Mutating a nanobody against Arachis thioredoxin

The target was thioredoxin from Arachis: MCGTAITEINETQFNDTVLKANRSVLVEFVANWCGPCRLISPTMESLTQEYEDRLTVTKVDHDANPRLIEEYKVYELPTLIHFKNGQEVPESRRESAITKVKLKDYVDALLESISIS

The starting nanobody, numbered sequentially along its chain like the target, was: QVQLVESGGGSVQAGGSLRLSCAASGTISSLYVVGWFRQAPGKEREGVAALWIEYGATYYADSVKGRFTVSLDNAKNTVYLQMNSLKPEDTALYYCAAARNSRAPSSLESLMDYWGQGTQVTVSA

Predicted complex (target, then binder):
């Protein structure tokens, strides 16, 4: 049984946890009815543990956080968005058809991109 | 346009089983997601189970988890809902619904584009 290493946050926590973070934050938008979200959940947990020294991973419940959904235009689930320095990193958004293999590749590429100045 | 037709509803005593079928007018394996919903008298319609076709991912409402199973039979172009250990609380009109692609959902119900007419399930104590 995988532990839950990923912290769920809400609208009141988003600014401090994501936007004011002094490191990269990967935000996963999910819902309890979202089958594909459940499918990739173990892989998200494993990646969180693997990269805990460089990347913070959080999740936001789509149904409970309508302001965030509207602000970031989250139109599909799951949706992954990388935040750094208080901003969405351009071209970092991944939506819906995410496989476990593609998820690993995505996070690796993400971490490579934040290493370049 | 996809037409969905449910069948297999009926009356059973508590503890019994039923299997609902949802037949589609097109190739069901080309759909993004197929779901089962139910509406009891005086209550809002609720999502019961869903199958994301290509991914094989599933969803079950807490009230039916462990008792209901959704599955696909490609050869018969049909999605099934196997309902075991039925309770009087499961009495409802059951709908099959489907979507061709993902969209900006606020709920599982809002994701669905196509709906069947429903099949009645009645569970007596």
């Amino acid at each position: 049984m995988c532990g839950t290493a990923i912290t769920e946050i809400n609208e009141t926590q988003f600014n401090d946890t994501v936007l004011k973070a002094n490191r990269s934050v990967l935000v996963e938008f999910v819902a309890n009815w979202c089958g594909p979200c459940r499918l990739i959940s173990p892989t998200m947990e494993s990646l969180t543990q693997e990269y805990e020294d460089r990347l913070t991973v959080t999740k936001v419940d789509h149904d409970a956080n309508p302001r965030l959904i509207e602000e970031y235009k989250v139109y599909e689930l799951p949706t992954l968005i990388h935040f750094k320095n208080g901003q969405e990193v351009p071209e970092s958004r991944r939506e819906s058809a995410i496989t476990k293999v593609k998820l690993k590749d995505y996070v690796d590429a993400l971490l490579e991109s934040i290493s370049i100045s | 346009q996809v037409q969905l037709v449910e069948s297999g509803g009926g009356s059973v005593q508590a503890g019994g089983s039923l299997r609902l079928s949802c037949a589609a007018s097109g190739t069901i394996s080309s759909l993004y997601v197929v779901g089962w919903f139910r509406q009891a008298p005086g209550k809002e319609r609720e999502g019961v189970a869903a199958l994301w076709i290509e991914y094989g991912a599933t969803y079950y409402a807490d009230s039916v988890k462990g008792r209901f199973t959704v599955s696909l039979d490609n050869a018969k172009n049909t999605v099934y809902l196997q309902m075991n250990s039925l309770k009087p609380e499961d009495t409802a009109l059951y709908y099959c619904a489907a979507a061709r692609n993902s969209r900006a959902p606020s709920s599982l119900e809002s994701l669905m584009d196509y709906w069947g007419q429903g099949t009645q399930v009645t569970v007596s104590a």

All structures and binding outcomes here were computed predictions, and none was measured.

1. The first mutant carried A57M, in the binder's CDR2, where Ala57 had rested against the target's helical residues Gly35, Pro36 and Leu39. The mutation was predicted to weaken binding, so the starting sequence remained the working design. The complex could not be modelled reliably. Alanine sat close to that helix, and the longer methionine probably lacked room.

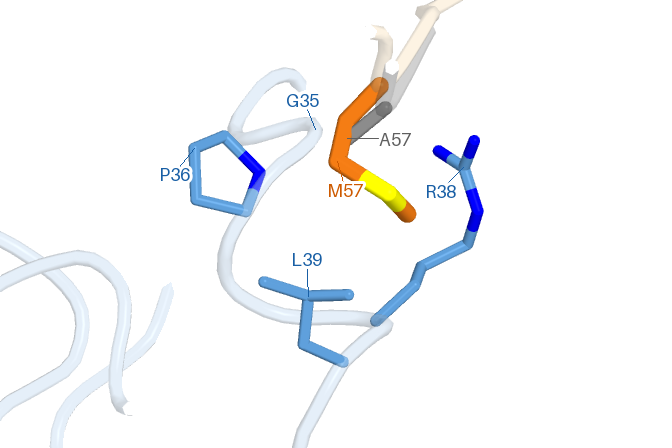
A57M beside the target's Gly35, Pro36, Arg38 and Leu39, with the old side chain in gray, the new one in orange and target residues in blue. Each close-up shows one of several predicted models, with close polar atoms joined by dashes; the text follows the consensus of the predictions, so the two can differ.

2. This mutant combined Y32N in CDR1 with W52F in CDR2. The binder's Tyr32 had only grazed the target's Leu77, while Trp52 lay across target residues Trp33, Cys34, Gly35 and Pro36. Predicted affinity fell sharply, and both were dropped. No dependable pose emerged. Phenylalanine may have covered too little of that patch, although the loss of Tyr32 could also have contributed.

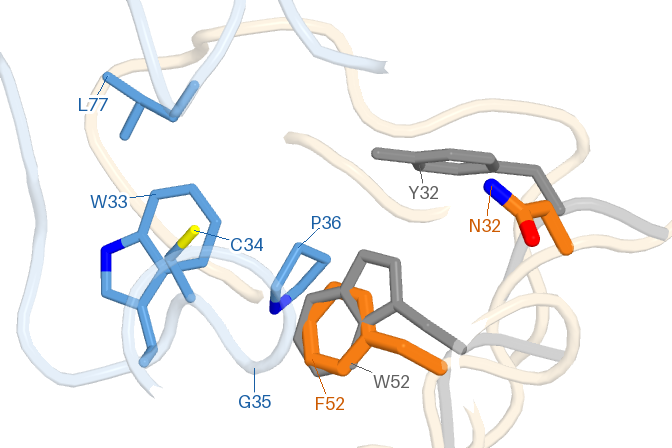
W52F and Y32N, with the target's Trp33, Cys34, Gly35, Pro36 and Leu77.

3. Here A57G came with L108A. Ala57 had touched the target's Gly35, Pro36 and Leu39, and Leu108, in CDR3, had leaned on the target's Trp33. The pair was predicted to diminish binding greatly and was discarded. The binder's placement became uncertain. Both mutations removed nonpolar surface, and glycine can also loosen a loop, but their effects could not be separated.

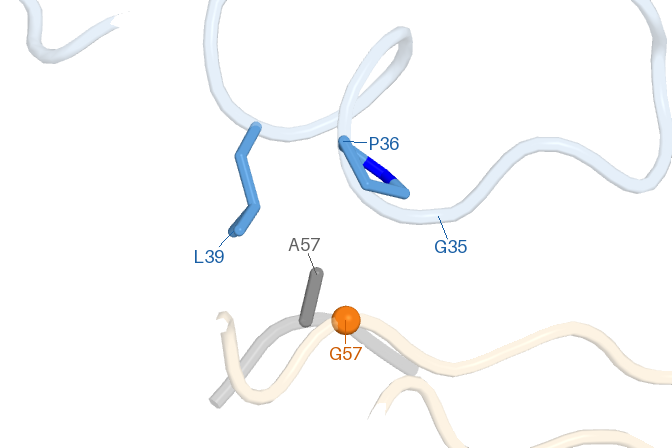
A57G near the target's Gly35, Pro36 and Leu39.

4. P105L and L111Y both altered CDR3. Pro105 had lain against the target's Trp33 and hydrogen-bonded through its backbone to the target's His62, while Leu111 merely brushed Trp33. Predicted affinity stayed about level, and the working design stood. Leu105 kept only a faint contact with His62, but Tyr111 settled against Trp33 and the binder's Arg103 met the target's Tyr75. The gains may have offset the losses.

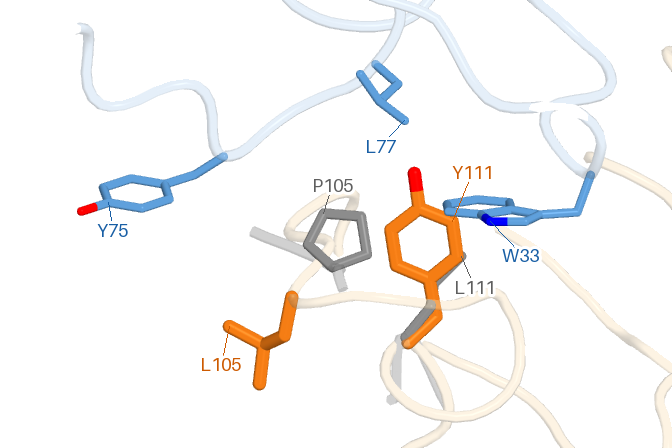
P105L and L111Y, with the target's Trp33, Tyr75 and Leu77.

5. L108V alone shortened the CDR3 leucine that had pressed on the target's Trp33. It was predicted to weaken binding severely and was not kept. The model offered no trustworthy pose. Valine is also hydrophobic, but it is shorter and branches next to the backbone, so it probably could not meet the indole ring as leucine had.

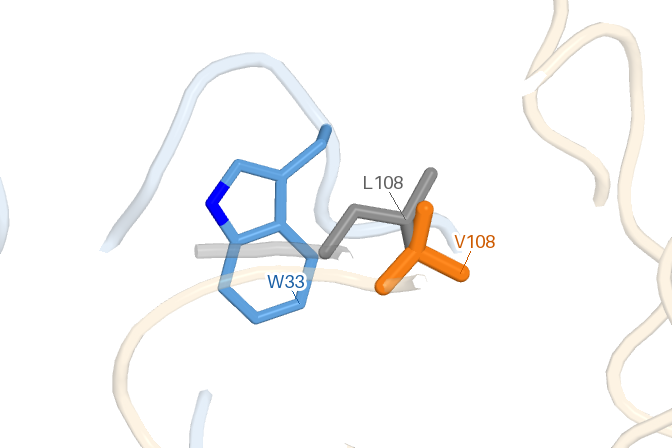
L108V next to the target's Trp33.

6. This mutant brought together Y55R, T58V, S107R and L108I. In CDR2, Tyr55 had contacted the target's Pro36 and Ala97, and Thr58 had skimmed its Gly35 and Arg38. In CDR3, Ser107 had lightly touched the target's Trp33, and Leu108 had rested on it. Predicted affinity dropped steeply, and none was retained. With no reliable complex to inspect, the loss could not be assigned to any one mutation.

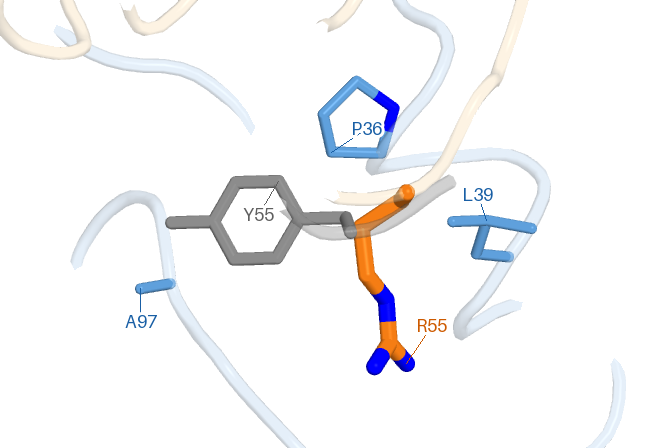
Y55R with the target's Pro36, Leu39 and Ala97.

7. Y55R was then made by itself, replacing the tyrosine that had sat against the target's Pro36 and Ala97. This was predicted to diminish binding greatly and was rejected. The pose was unresolved, but this mutation alone could have accounted for the previous result. A long, charged side chain was probably a poor match for that largely nonpolar surface.

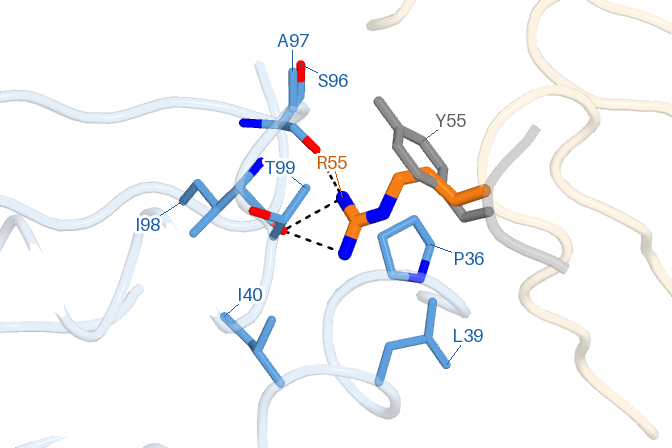
Y55R among the target's Pro36, Leu39, Ile40, Ser96, Ala97, Ile98 and Thr99.

8. L108I was also made by itself, exchanging the leucine on the target's Trp33 for its isomer. Predicted affinity fell, though less than with valine, and leucine stayed. Again the binder could not be placed with confidence. Isoleucine preserved size and hydrophobicity while moving the branch point, which suggested that this contact depended on shape.

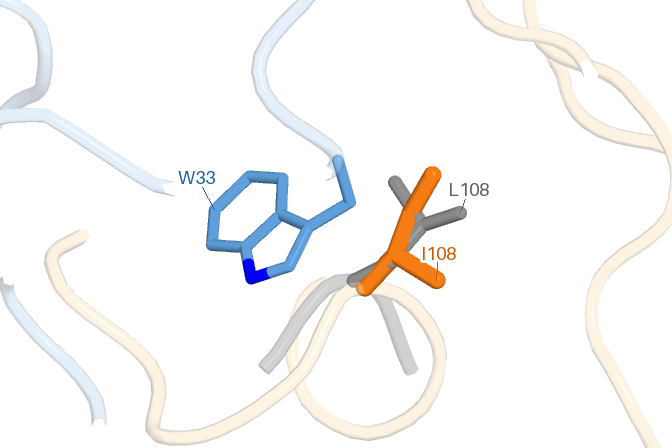
L108I beside the target's Trp33.

9. S106R replaced a CDR3 serine that had glanced off the target's His62 and Asp63. It was predicted to leave binding essentially unchanged and was not adopted. Arg106 touched those residues and the target's Pro66 only lightly, while the binder's Ser102 gained a hydrogen bond to the target's Glu76. Position 106 probably lay at the rim, where arginine could be accommodated without adding much.

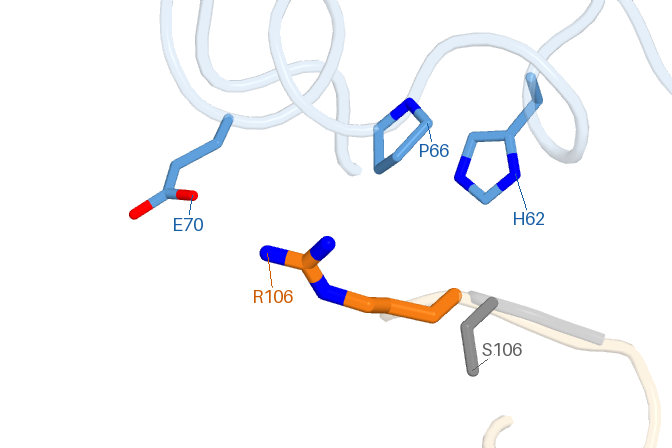
S106R with the target's His62, Pro66 and Glu70.

10. Y55V put valine in place of the CDR2 tyrosine that had contacted the target's Pro36 and Ala97. The mutation was predicted to strengthen binding, and this mutant became the working design. Val55 nestled against the target's Leu39 and Ala97, and the binder's Tyr32 gained a hydrogen bond to the target's Ser96. A compact hydrophobic side chain apparently suited this spot better than tyrosine or arginine, perhaps letting the neighbouring loop settle too.

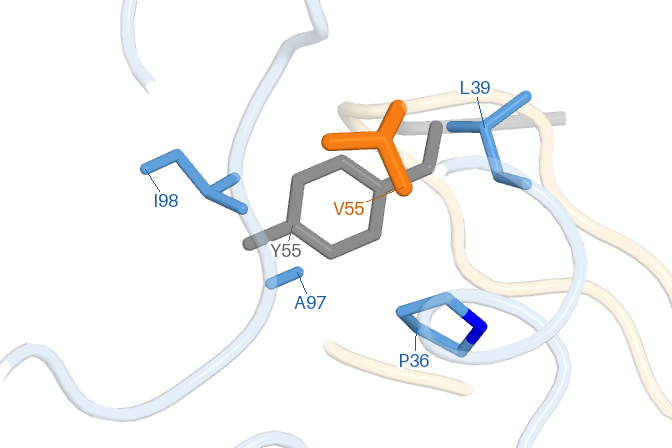
Y55V with the target's Pro36, Leu39, Ala97 and Ile98.

11. V33A and S107R were tried together. The binder's Val33, in CDR1, had made no lasting target contact, and Ser107 had grazed the target's Trp33. Predicted affinity hardly moved, so the working design was unchanged. Ala33 also stayed clear of the target, and Arg107 brushed its Trp33 and Asp63. The binder's Val55 reached the target's Ile98 and Thr99, and Ser102 hydrogen-bonded to the target's Ser96, yet these additions brought no evident benefit.

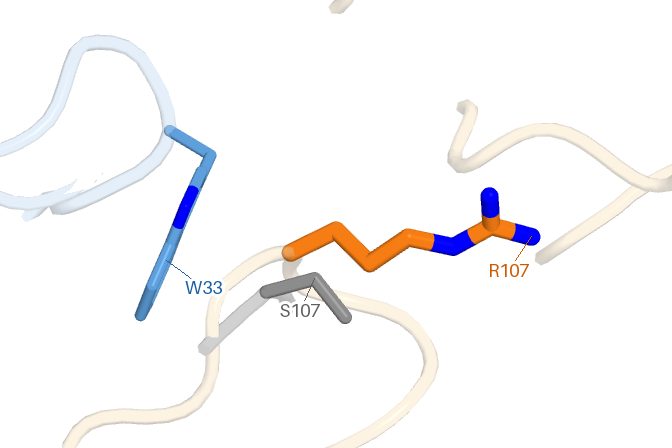
S107R near the target's Trp33.

12. This mutant carried Y59H in CDR2, with S102A, A104V and D113K in CDR3. Tyr59 had lain against the target's Asn32 and Trp33, Ser102 against its Glu76, and Ala104 had shared a backbone hydrogen bond with its Tyr75. Asp113 had no regular target contact. Predicted affinity rose, and all four entered the working design. His59 stayed on Trp33 and hydrogen-bonded to the target's Arg38. Ala102 remained on Glu76, Val104 kept the backbone bond and reached Trp33, and Lys113 stayed away from the target. Elsewhere, the binder's Val55 met the target's Thr99 and Arg103 met Tyr75, while Pro105 left Trp33. The new hydrogen bond and valine's extra packing were plausible contributors, but neither was isolated.

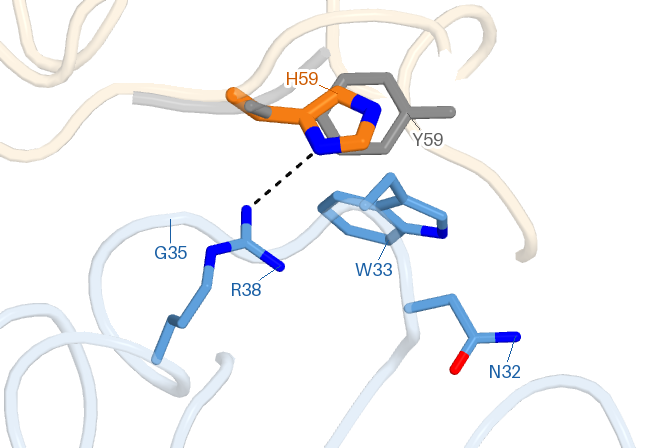
Y59H with the target's Asn32, Trp33, Gly35 and Arg38.

13. Y32E, A102V, R103T and L108V came next. These binder positions had rested on the target's Ala97, Glu76, Tyr75 and Trp33, respectively. Together the mutations were predicted to weaken binding drastically, and all were set aside. No credible pose was found. L108V had been very unfavorable alone and might have sufficed here, so little could be concluded about the others.

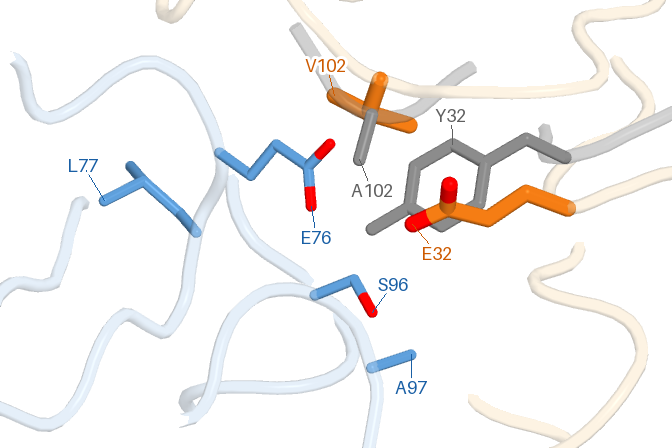
A102V and Y32E, with the target's Glu76, Leu77, Ser96 and Ala97.

14. P105E was paired with S107R in CDR3. By now Pro105 only skimmed the target's His62, and Ser107 its Trp33. This mutant was predicted to boost binding and became the working design. Glu105 still just touched His62, Arg107 lightly met Trp33 and the target's Asp63, and the binder's Val104 gained contact with the target's Leu77. Replacing proline may have let the loop adjust, and arginine may have been attracted to Asp63, but their shares were unknown.

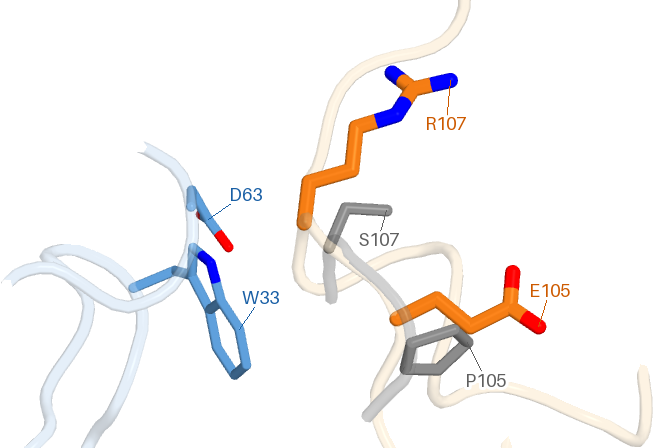
S107R and P105E, with the target's Trp33 and Asp63.

15. V33A was made alone, trimming the CDR1 valine that had no persistent target contact. Predicted affinity rose, and the mutation joined the working design. Ala33 did not engage the target either. However, the binder's Tyr32 traded its hydrogen bond to the target's Ser96 for packing, Ala102 also met Ser96, and Arg107 formed a backbone hydrogen bond to the target's Asp63. The benefit was probably indirect, through the seating of the loops. It may also have depended on the intervening mutations, since V33A with S107R had earlier made no appreciable difference.

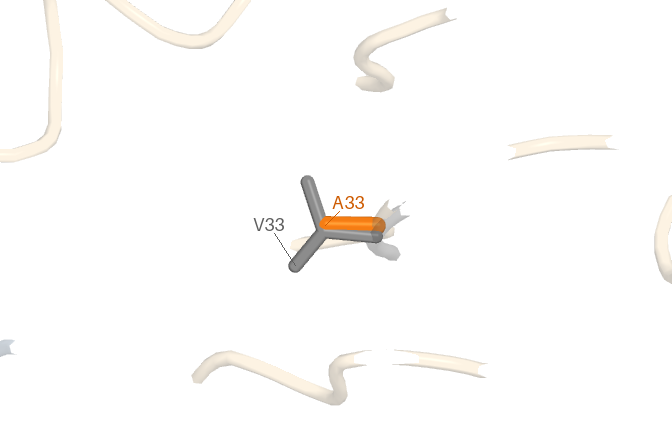
V33A, with no target residue close enough to be drawn.

16. W52Y replaced the CDR2 tryptophan spanning the target's Trp33, Cys34, Gly35 and Pro36. The mutation was predicted to diminish binding sharply, so tryptophan was retained. The complex could no longer be modelled convincingly. Together with the earlier mutant containing phenylalanine, this suggested that a single aromatic ring could not substitute for the broad indole.

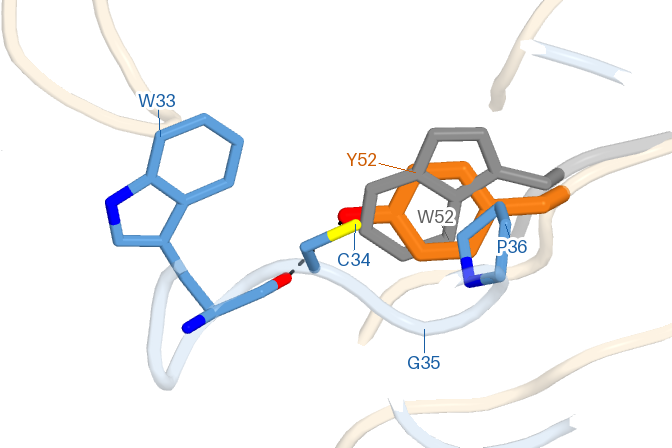
W52Y with the target's Trp33, Cys34, Gly35 and Pro36.

17. S106Y and L108Y placed tyrosines in CDR3. Ser106 had brushed the target's Trp33, His62 and Asp63, and Leu108 had leaned on Trp33. Predicted affinity fell a long way, and neither was kept. Tyr108 still lay on Trp33, and Tyr106 grazed His62 and Asp63. The binder's Tyr32 went from packing on the target's Ser96 to hydrogen-bonding with it, and His59 bonded to the backbone of the target's Asn32. However, Val55 lost the target's Thr99, and Arg107 lost its bond to Asp63. The bulkier rings may have shifted the binder, though neither was tested alone.

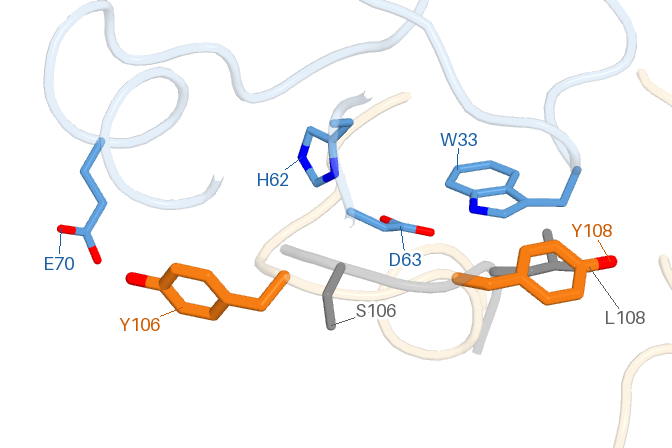
S106Y and L108Y, with the target's Trp33, His62, Asp63 and Glu70.

18. A102L enlarged the CDR3 alanine that had sat against the target's Glu76 and Ser96. It was predicted to weaken binding greatly and was discarded. Leu102 kept only Glu76, while the binder's Tyr32 lost its packing on the target's Ser96 and Ala97 and its hydrogen bond to the Ala97 backbone. Serine and alanine had both fitted here, so leucine probably crowded the site and displaced Tyr32.

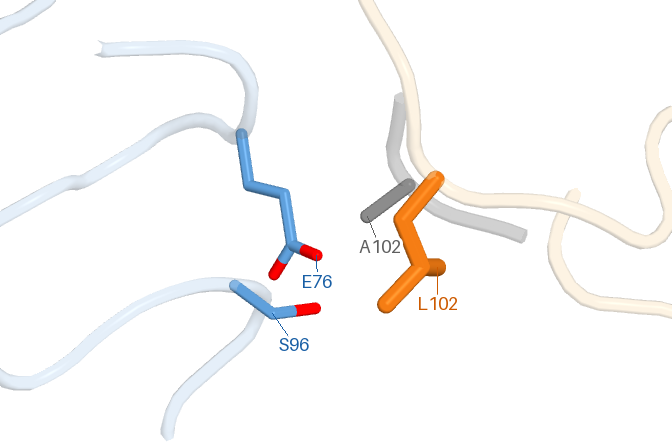
A102L with the target's Glu76 and Ser96.

The best design overall was mutant 15, carrying V33A, Y55V, Y59H, S102A, A104V, P105E, S107R and D113K. It was predicted to bind far more strongly than the starting nanobody, with a confidently modelled interface.

Its sequence was: QVQLVESGGGSVQAGGSLRLSCAASGTISSLYAVGWFRQAPGKEREGVAALWIEVGATHYADSVKGRFTVSLDNAKNTVYLQMNSLKPEDTALYYCAAARNARVESRLESLMKYWGQGTQVTVSA

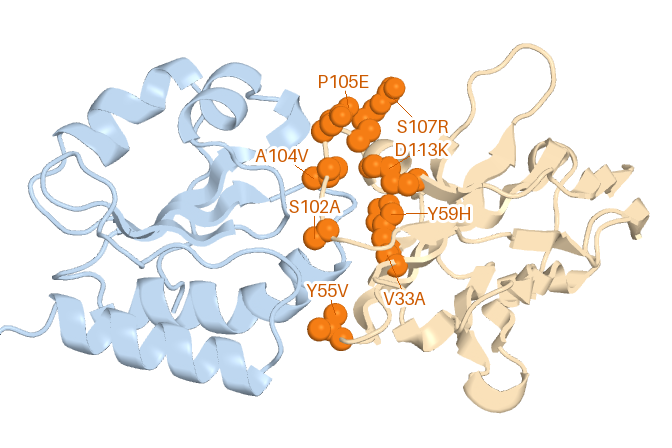
The whole final complex, with the target in pale blue, the binder in pale orange and side chains that differ from the start as orange spheres.

The predictions favored a binder built around the target's Trp33 and the adjoining Cys34, Gly35 and Pro36. The binder's Trp52 covered that stretch, and Leu108, Val104 and His59 gathered on Trp33. Tryptophan at 52 and leucine at 108 appeared especially hard to replace. Near the target's Leu39, the models preferred compact nonpolar side chains, alanine at 57 and valine at 55.

Around this core, the favored design used Tyr32 against the target's Ser96 and Ala97, with small residues at binder positions 33 and 102. Hydrogen bonds linked His59 and the Thr58 backbone to the target's Arg38, Val104 to its Tyr75 backbone, and Arg107 to its Asp63. Charged side chains were tolerated at rim positions 105 to 107. The predictions argued against smaller rings at 52, arginine at 55, added bulk at 57 or 102, and even conservative substitutions at 108.